Student: The target is a DNA-binding transcriptional regulator of the MarR family.

Target sequence: MTNGREADGSGTADPADRHGTADREAVRVDRVMDGLRAFGANYTEFTRRFATWLGLHSTDAAALVEILYAEDQGAPLSPARLSERVSLSSGATAILLKRLEQAGHIVRTRESTDRRVVTLRSSPDIRPRAMAFFGPYSERMSEAMAAYPAQEIQRFEQFLGTLRSTMDALLANEYENGGPTPPAP

Starting minibinder: DDDDDEDEEIYEFFVRFFIEYEGLSESEARELASLMVEFARRNGGRIFSAAAFRYARELVARVRARR

The predicted pose of the binder on its target:
Amino acid sequence: MTNGREADGSGTADPADRHGTADREAVRVDRVMDGLRAFGANYTEFTRRFATWLGLHSTDAAALVEILYAEDQGAPLSPARLSERVSLSSGATAILLKRLEQAGHIVRTRESTDRRVVTLRSSPDIRPRAMAFFGPYSERMSEAMAAYPAQEIQRFEQFLGTLRSTMDALLANEYENGGPTPPAP
Amino acid sequence: DDDDDEDEEIYEFFVRFFIEYEGLSESEARELASLMVEFARRNGGRIFSAAAFRYARELVARVRARR
Repeated sequence: MTNGREADGSGTADPADRHGTADREAVRVDRVMDGLRAFGANYTEFTRRFATWLGLHSTDAAALVEILYAEDQGAPLSPARLSERVSLSSGATAILLKRLEQAGHIVRTRESTDRRVVTLRSSPDIRPRAMAFFGPYSERMSEAMAAYPAQEIQRFEQFLGTLRSTMDALLANEYENGGPTPPAP
Repeated sequence: DDDDDEDEEIYEFFVRFFIEYEGLSESEARELASLMVEFARRNGGRIFSAAAFRYARELVARVRARR
């Protein structure tokens, strides 16, 4: 039983050229995925060191960073928005926020126009420490990116957004219970 | 008003930062914190950025060069 390719009438096109092109694209994707994995490991270690420096669990430190940067951008997060941002349940988020409050790293602010609206802000004591830790990182990353034209940085920003959305969907659907679906017996 | 309150928060933030993490005197820290408030005004109140950190380091370097 042949694969039906013997007399398909495809003129002079060489199937090896198509396979060679697909192989080069697969290698390129693999190299990008390697880079993402390596950088992700570096960033995880960086955040772990921030957590250790503050005496926090790594997840708590990651959430604190999100709270701090959102506040700095003029759009402080609600607990619900934080839950979405860090991919945790509302219950897990509530527990982590309690720990951050007890450590004195965040405060909750009720909006004067609607007291049911709560936003999260970093405490005055943590903000200089966060700048001291993240400042050199931000500067070095900015210097590295300055080697690239602005339109390439914009494309990379869009690319990262696509990958983030893809990963969010993957975690929510195919890894919902922590691991992939077990193989069939 | 709201602008004055935000400026005061940024000022106190940087006074603390310069003393605790750059080792500046109180008078040096107050001088540089005032410059950082003006920087923040030009940059939409944002202070956690590479530009803000770079400017803060440049100011510290200028102060240390005067010694």

Tutor: The structures here are computed, so every effect on binding is a prediction rather than a measurement.

Student: The first variant is Tyr21Met + Phe48Asn. The binder's Tyr21, in helix 1, rests against target Trp53, Pro128, Arg129 and Ala132. Its loop residue Phe48 contacts target Tyr69, Asp72, Arg127, Ala130 and Met131, with a backbone hydrogen bond to Asp72. Would the complex be more or less stable?

Tutor: Less stable, by prediction. No reliable bound arrangement emerges. Losing two well-packed rings probably costs too much nonpolar contact, though either swap could be responsible.

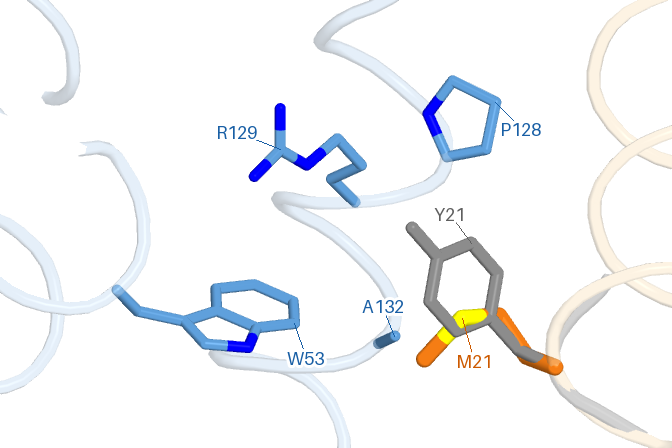
Tyr21Met laid onto the starting pose near target Trp53, Pro128, Arg129 and Ala132, with the old side chain gray, the new one orange and target residues blue. The close-ups each come from a single predicted structure, whose polar contacts are dashed; only those that persist from model to model count as bonds in the text.

Student: Briefly, Phe14Tyr + Tyr21Phe and binding? Phe14, also in helix 1, touches target Met131, and Tyr21 sits in the patch by target Trp53.

Tutor: Essentially no predicted effect, so the starting design remains the running best. Both new rings keep their predecessors' partners, although the binder's Phe48 loses touch with target Arg127. The hydroxyl at position 21 appears dispensable.

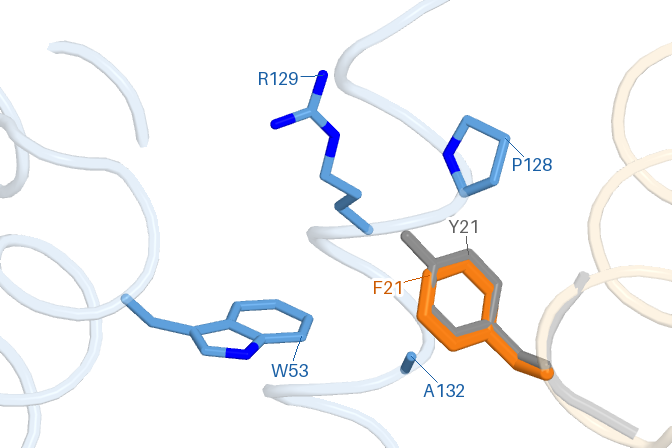
Tyr21Phe beside target Trp53, Pro128, Arg129 and Ala132.

Student: Take Tyr21Asn + Phe53Leu. Tyr21 covers that same patch, while the binder's Phe53, in helix 3, lies over target Met131, Gly135, Pro136 and Glu139. Is the result a stronger or weaker binder?

Tutor: Much weaker in the prediction, with no dependable placement on the target. Asparagine is small and polar, and leucine lacks a ring's broad face, so both may cover these surfaces poorly.

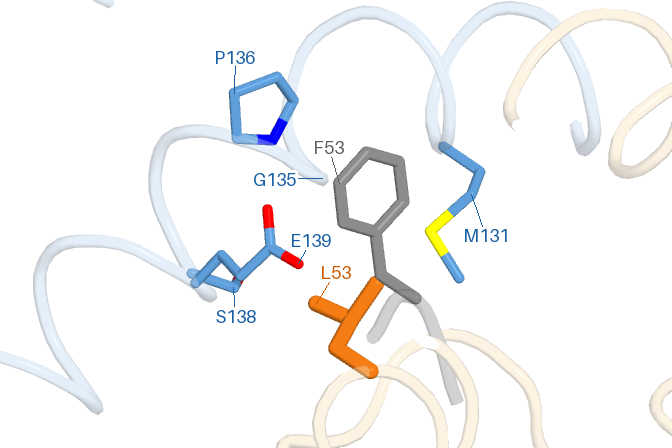
Phe53Leu near target Met131, Gly135, Pro136 and Glu139.

Student: What would Arg16Ile + Phe48Ile do to the complex's stability? Arg16, in helix 1, hydrogen-bonds to the backbone of target Pro124 and forms a salt bridge with Asp125. Phe48 is the loop ring between target Tyr69 and Met131.

Tutor: The complex is predicted to be far less stable, and the binder's position becomes uncertain. An isoleucine side chain can make neither of arginine's polar links. At 48 it stays hydrophobic, but its short, branched shape may not fill the ring's space.

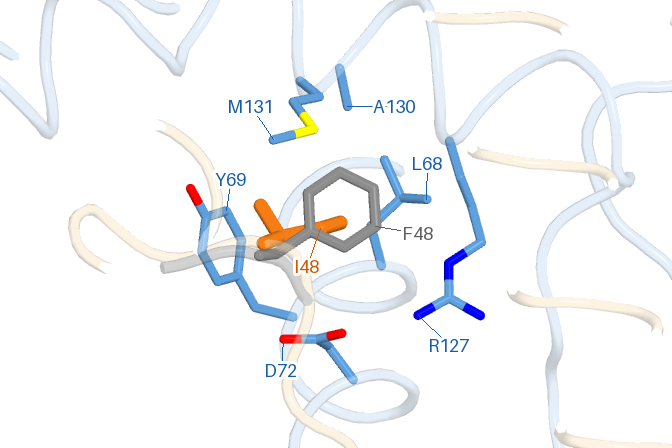
Phe48Ile among target Leu68, Tyr69, Asp72, Arg127, Ala130 and Met131.

Student: How does Arg16Met + Arg54Lys affect binding? Arg16 has those links to target Pro124 and Asp125, whereas Arg54, in helix 3, only grazes target Glu139 and Ser142.

Tutor: It is expected to impair binding, again without a trustworthy docked structure. Lysine preserves the charge at a marginal position, so I suspect the loss of Arg16's charged group more, though it is not tested alone.

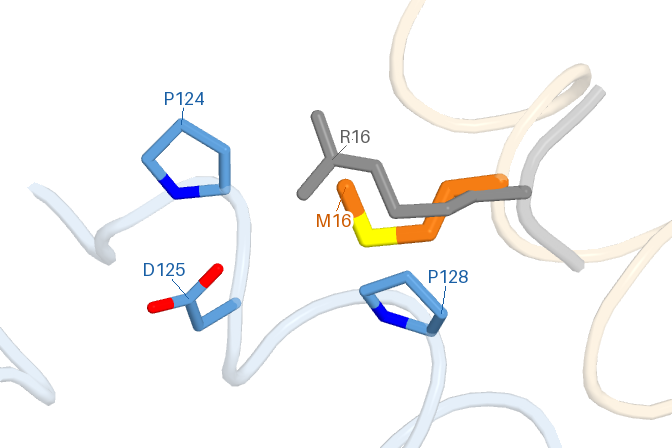
Arg16Met near target Pro124, Asp125 and Pro128.

Student: Stronger or weaker with Tyr21Phe + Phe53Tyr? The old binder rings lie against the target's Trp53 patch and its stretch from Met131 to Glu139, respectively.

Tutor: Stronger, as modelled, and this becomes the running best. Both rings retain the same partners. Since Tyr21Phe also appears in a neutral variant, Phe53Tyr is the likelier contributor. Its hydroxyl may suit the polar surroundings of target Glu139, but no new hydrogen bond appears to confirm that.

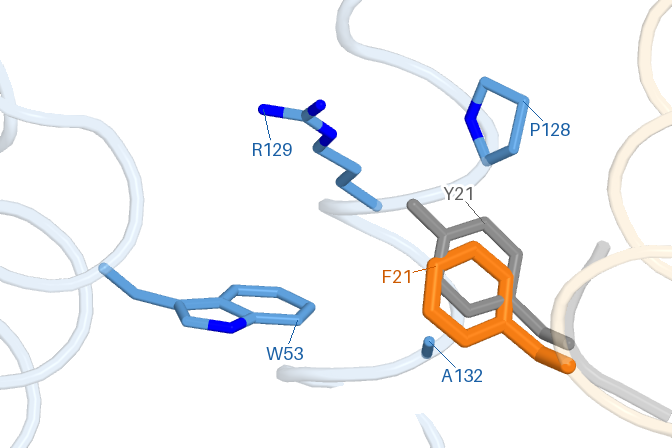
Tyr21Phe against target Trp53, Pro128, Arg129 and Ala132.

Student: Suppose Glu9Gly + Phe17Lys goes into that design. Both are in helix 1, where Glu9 brushes target Arg127 and Phe17 presses on target Met131 and Ala132. Is the complex more or less stable?

Tutor: Far less stable, according to the prediction, with no convincing binding mode. Lysine would bring a charge onto a nonpolar patch, and glycine tends to loosen helices. Either could contribute.

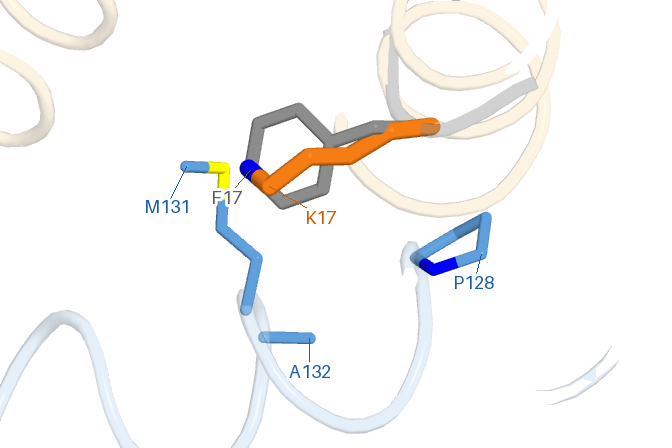
Phe17Lys laid onto the earlier design's pose near target Pro128, Met131 and Ala132.

Student: And Arg46Gln + Phe48Trp, for binding? In the binder's loop, Arg46 leans on target Asp72 and forms a salt bridge with it. Phe48 currently contacts target Leu68, Asp72, Arg127, Ala130 and Met131.

Tutor: Predicted binding is badly impaired. Gln46 only skims target Asp72 and Gln73, and the salt bridge is gone. Trp48 keeps the same neighbours and the backbone hydrogen bond. The lost charge pair is the visible suspect, but the bulkier ring could also fit less comfortably.

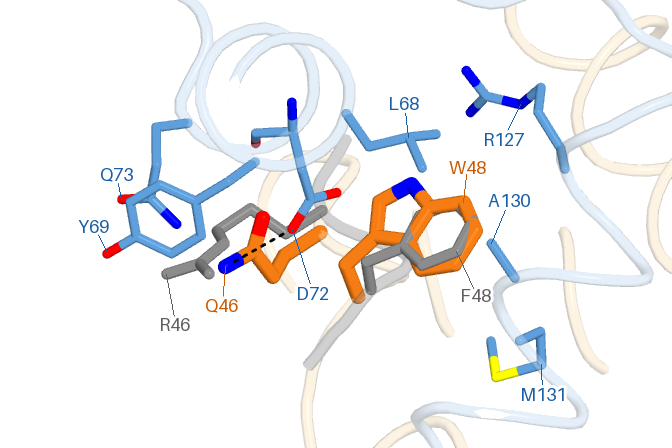
Arg46Gln and Phe48Trp with target residues including Asp72, Gln73, Arg127 and Met131.

Student: Would you call Phe21Leu + Arg57Tyr a stronger or weaker binder? Phe21 contacts target Trp53, Pro128, Arg129 and Ala132. Arg57, in helix 3, just reaches target Glu139 in this model.

Tutor: Much weaker, computationally, and where it would sit is unclear. Leucine may be too small to span the patch, while tyrosine removes a positive charge near an acidic target residue.

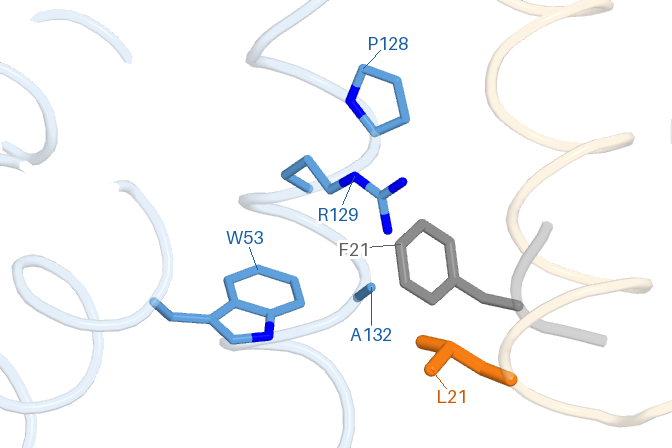
Phe21Leu near target Trp53, Pro128, Arg129 and Ala132.

Student: Next is Tyr55Arg + Arg64Lys. Both are in helix 3, and neither has a lasting contact with the target. More or less stable as a complex?

Tutor: More stable in the prediction, making this the running best. The new residues make no persistent target contact either, although the binder's Arg16 now packs against target Pro124. An indirect effect on the binder's fold or charge is possible, but the contacts do not really explain the gain.

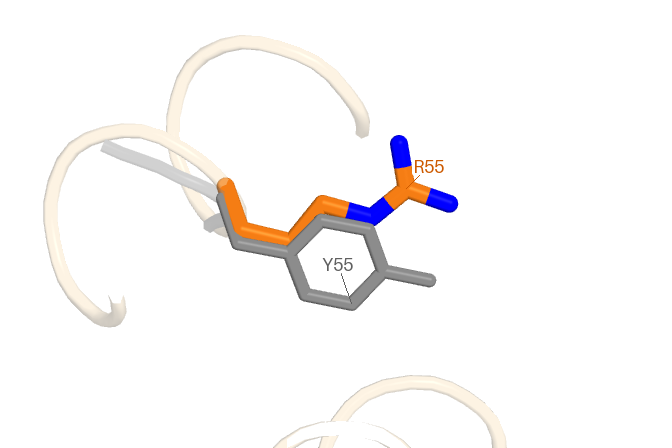
Tyr55Arg, with no target residue close enough to be drawn.

Student: What about Ala50Val + Arg57Phe and binding? Ala50, in helix 3, sits against target Ser138, and Arg57 forms a salt bridge with target Glu139 in the running best.

Tutor: The prediction is a large impairment. Val50 touches target Ser138 and Ser142, but Phe57 finds no steady partner, and the binder's Arg46 stops packing against target Asp72. Losing the salt bridge plausibly hurts, and valine's extra bulk might also shift the helix.

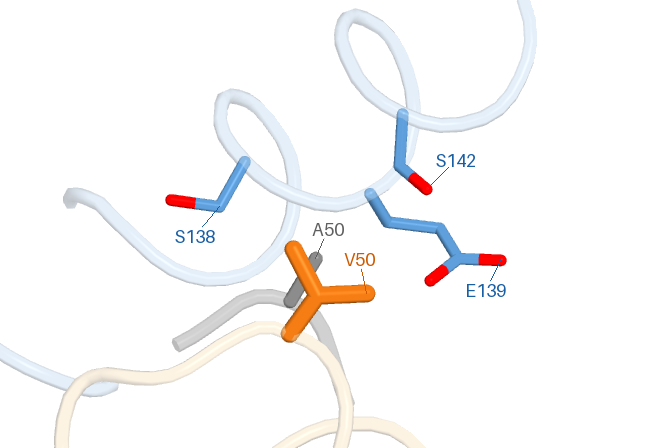
Ala50Val beside target Ser138, Glu139 and Ser142.

Student: Arg46Lys + Arg57Asn replaces the arginines paired with target Asp72 and Glu139, respectively. Stronger or weaker?

Tutor: Weaker, by prediction. Lys46 has only a glancing contact with target Asp72 and Gln73, and Asn57 hardly meets Glu139. Both salt bridges disappear even though lysine is positive, which suggests that arginine's reach and broad hydrogen-bonding tip matter at 46.

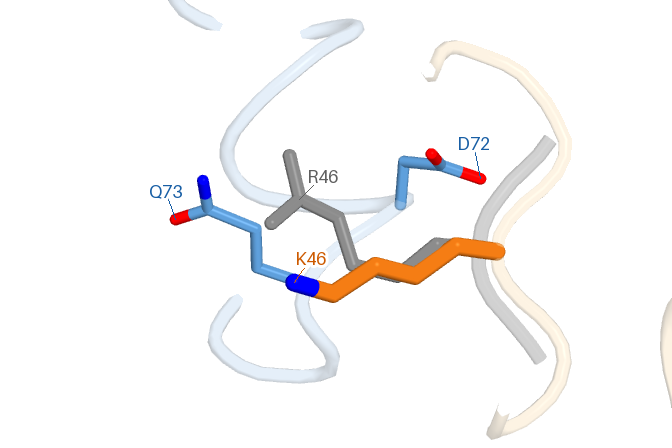
Arg46Lys near target Asp72 and Gln73.

Student: If Phe13Met + Ser49Thr went in, how would the complex's stability change? Phe13, in helix 1, lies against target Arg127, Pro128 and Met131. Ser49, in the loop, lightly touches target Asp72.

Tutor: It is predicted to rise, and this variant takes over as the running best. Met13 keeps all those partners, and Thr49 grazes target Ser138 as well as Asp72. Flexible methionine may settle in more easily, or threonine may steady the loop. The contacts give no clear answer, since the binder's Arg16 also stops packing on target Pro124, and its Glu9 comes near the like-charged target Glu71.

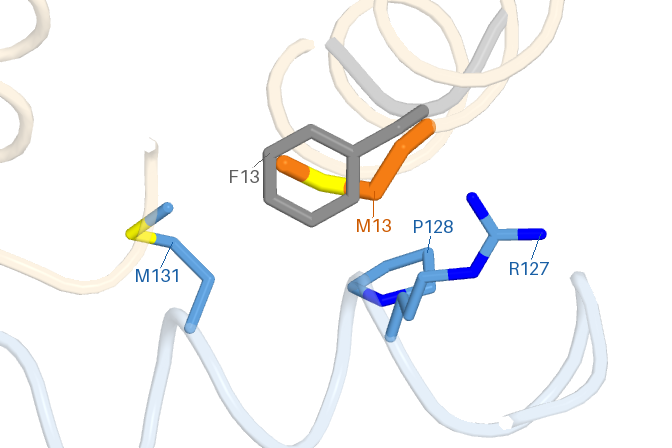
Phe13Met against target Arg127, Pro128 and Met131.

Student: Briefly, Phe14Met + Phe17Leu and binding? Both old rings touch target Met131, and Phe17 also contacts target Pro128 and Ala132.

Tutor: Expected binding drops sharply. Met14 still meets target Met131, but Leu17 no longer reaches Ala132. The binder's Ile47 gains contact with Met131, while its Met13, Phe21 and Phe48 lose target Met131, Pro128 and Tyr69, respectively. That spread suggests the two rings, perhaps mainly Phe17, help seat their neighbours.

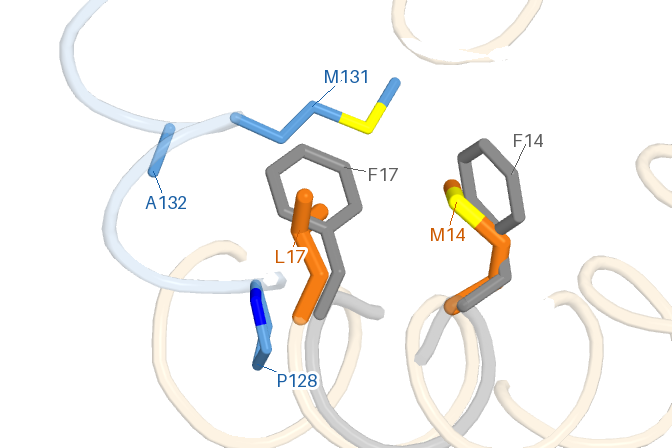
Phe17Leu and Phe14Met near target Pro128, Met131 and Ala132.

Student: Would Phe21Leu + Arg46Phe make a stronger or weaker binder? Phe21 spans the patch by target Trp53, and Arg46 holds the salt bridge to target Asp72.

Tutor: Weaker, as computed. Leu21 keeps target Pro128 and Ala132 but loses Trp53 and Arg129. Phe46 offers Asp72 only a backbone hydrogen bond. The loop also seems to shift, with the binder's Ile47 picking up target Asp72, Arg127 and Ala130 as Phe48 gives up the latter two. Binder Glu9 is no longer close to target Glu71, but these changes apparently cannot make up for the lost ring and salt bridge.

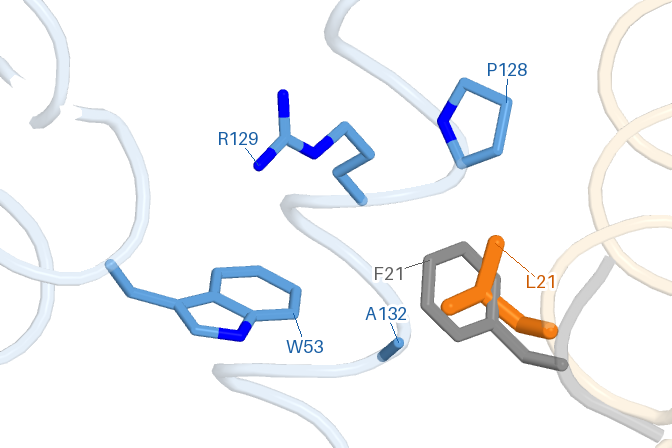
Phe21Leu near target Trp53, Pro128, Arg129 and Ala132.

Student: Consider Phe14Gln + Phe17Tyr. Phe14 touches target Met131, and Phe17 covers target Pro128, Met131 and Ala132. Would the complex be more or less stable?

Tutor: About equally stable in the prediction, so the running best is unchanged. Gln14 and Tyr17 preserve those contacts. Position 14 apparently can do without a ring when 17 keeps one, which points to Phe17Leu as the likelier problem in the previous pairing at these positions.

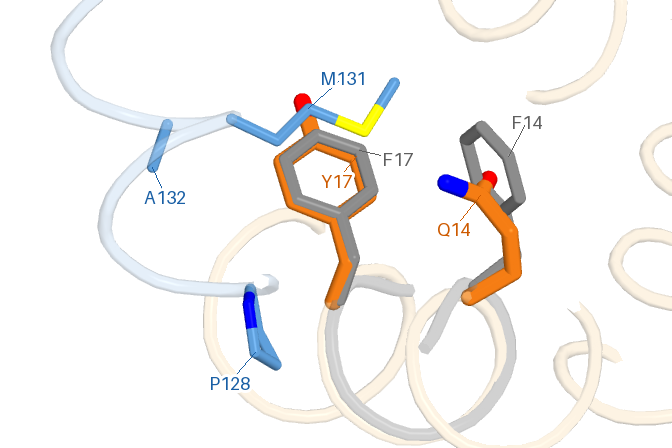
Phe17Tyr and Phe14Gln beside target Pro128, Met131 and Ala132.

Student: Which design comes out best overall?

Tutor: The one carrying Phe13Met + Tyr21Phe + Ser49Thr + Phe53Tyr + Tyr55Arg + Arg64Lys. It is predicted to bind far better than the starting design, and its interface is modelled with confidence.

Final sequence: DDDDDEDEEIYEMFVRFFIEFEGLSESEARELASLMVEFARRNGGRIFTAAAYRRARELVARVKARR

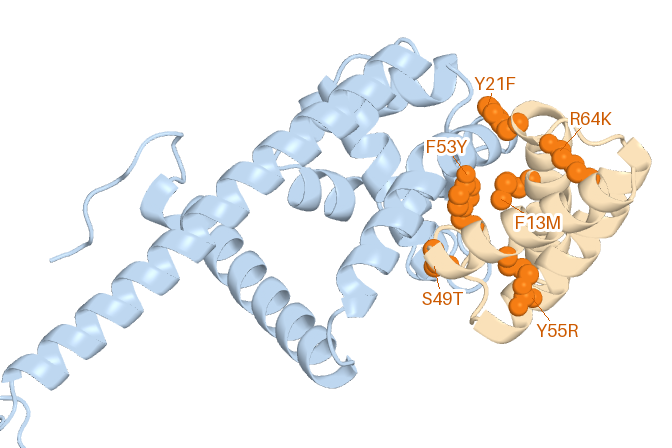
The whole final complex, with the target pale blue, the binder pale orange and the side chains that differ from the start as orange spheres.

Student: What does this target want from a binder?

Tutor: The predictions favor aromatic rings over the largely nonpolar surface around target Pro128, Met131 and Ala132. On the binder, that means phenylalanine or tyrosine at 17 and 21, phenylalanine at 48, and a ring at 53, probably best tyrosine. Position 13 accepts methionine, and 14 tolerates tyrosine or glutamine.

Around that core, they favor binder Arg16 by target Pro124 and Asp125, and Arg46 paired with target Asp72, which the loop backbone at 47 and 48 also hydrogen-bonds. Keeping Ala50 small and Arg57 in place looks prudent, although the final model shows no firm link from Arg57 to target Glu139.

They disfavor smaller or charged replacements for the rings at 17, 21, 48 and 53, and giving up the arginines that face target acids. Because the swaps come in pairs, each preference remains an inference.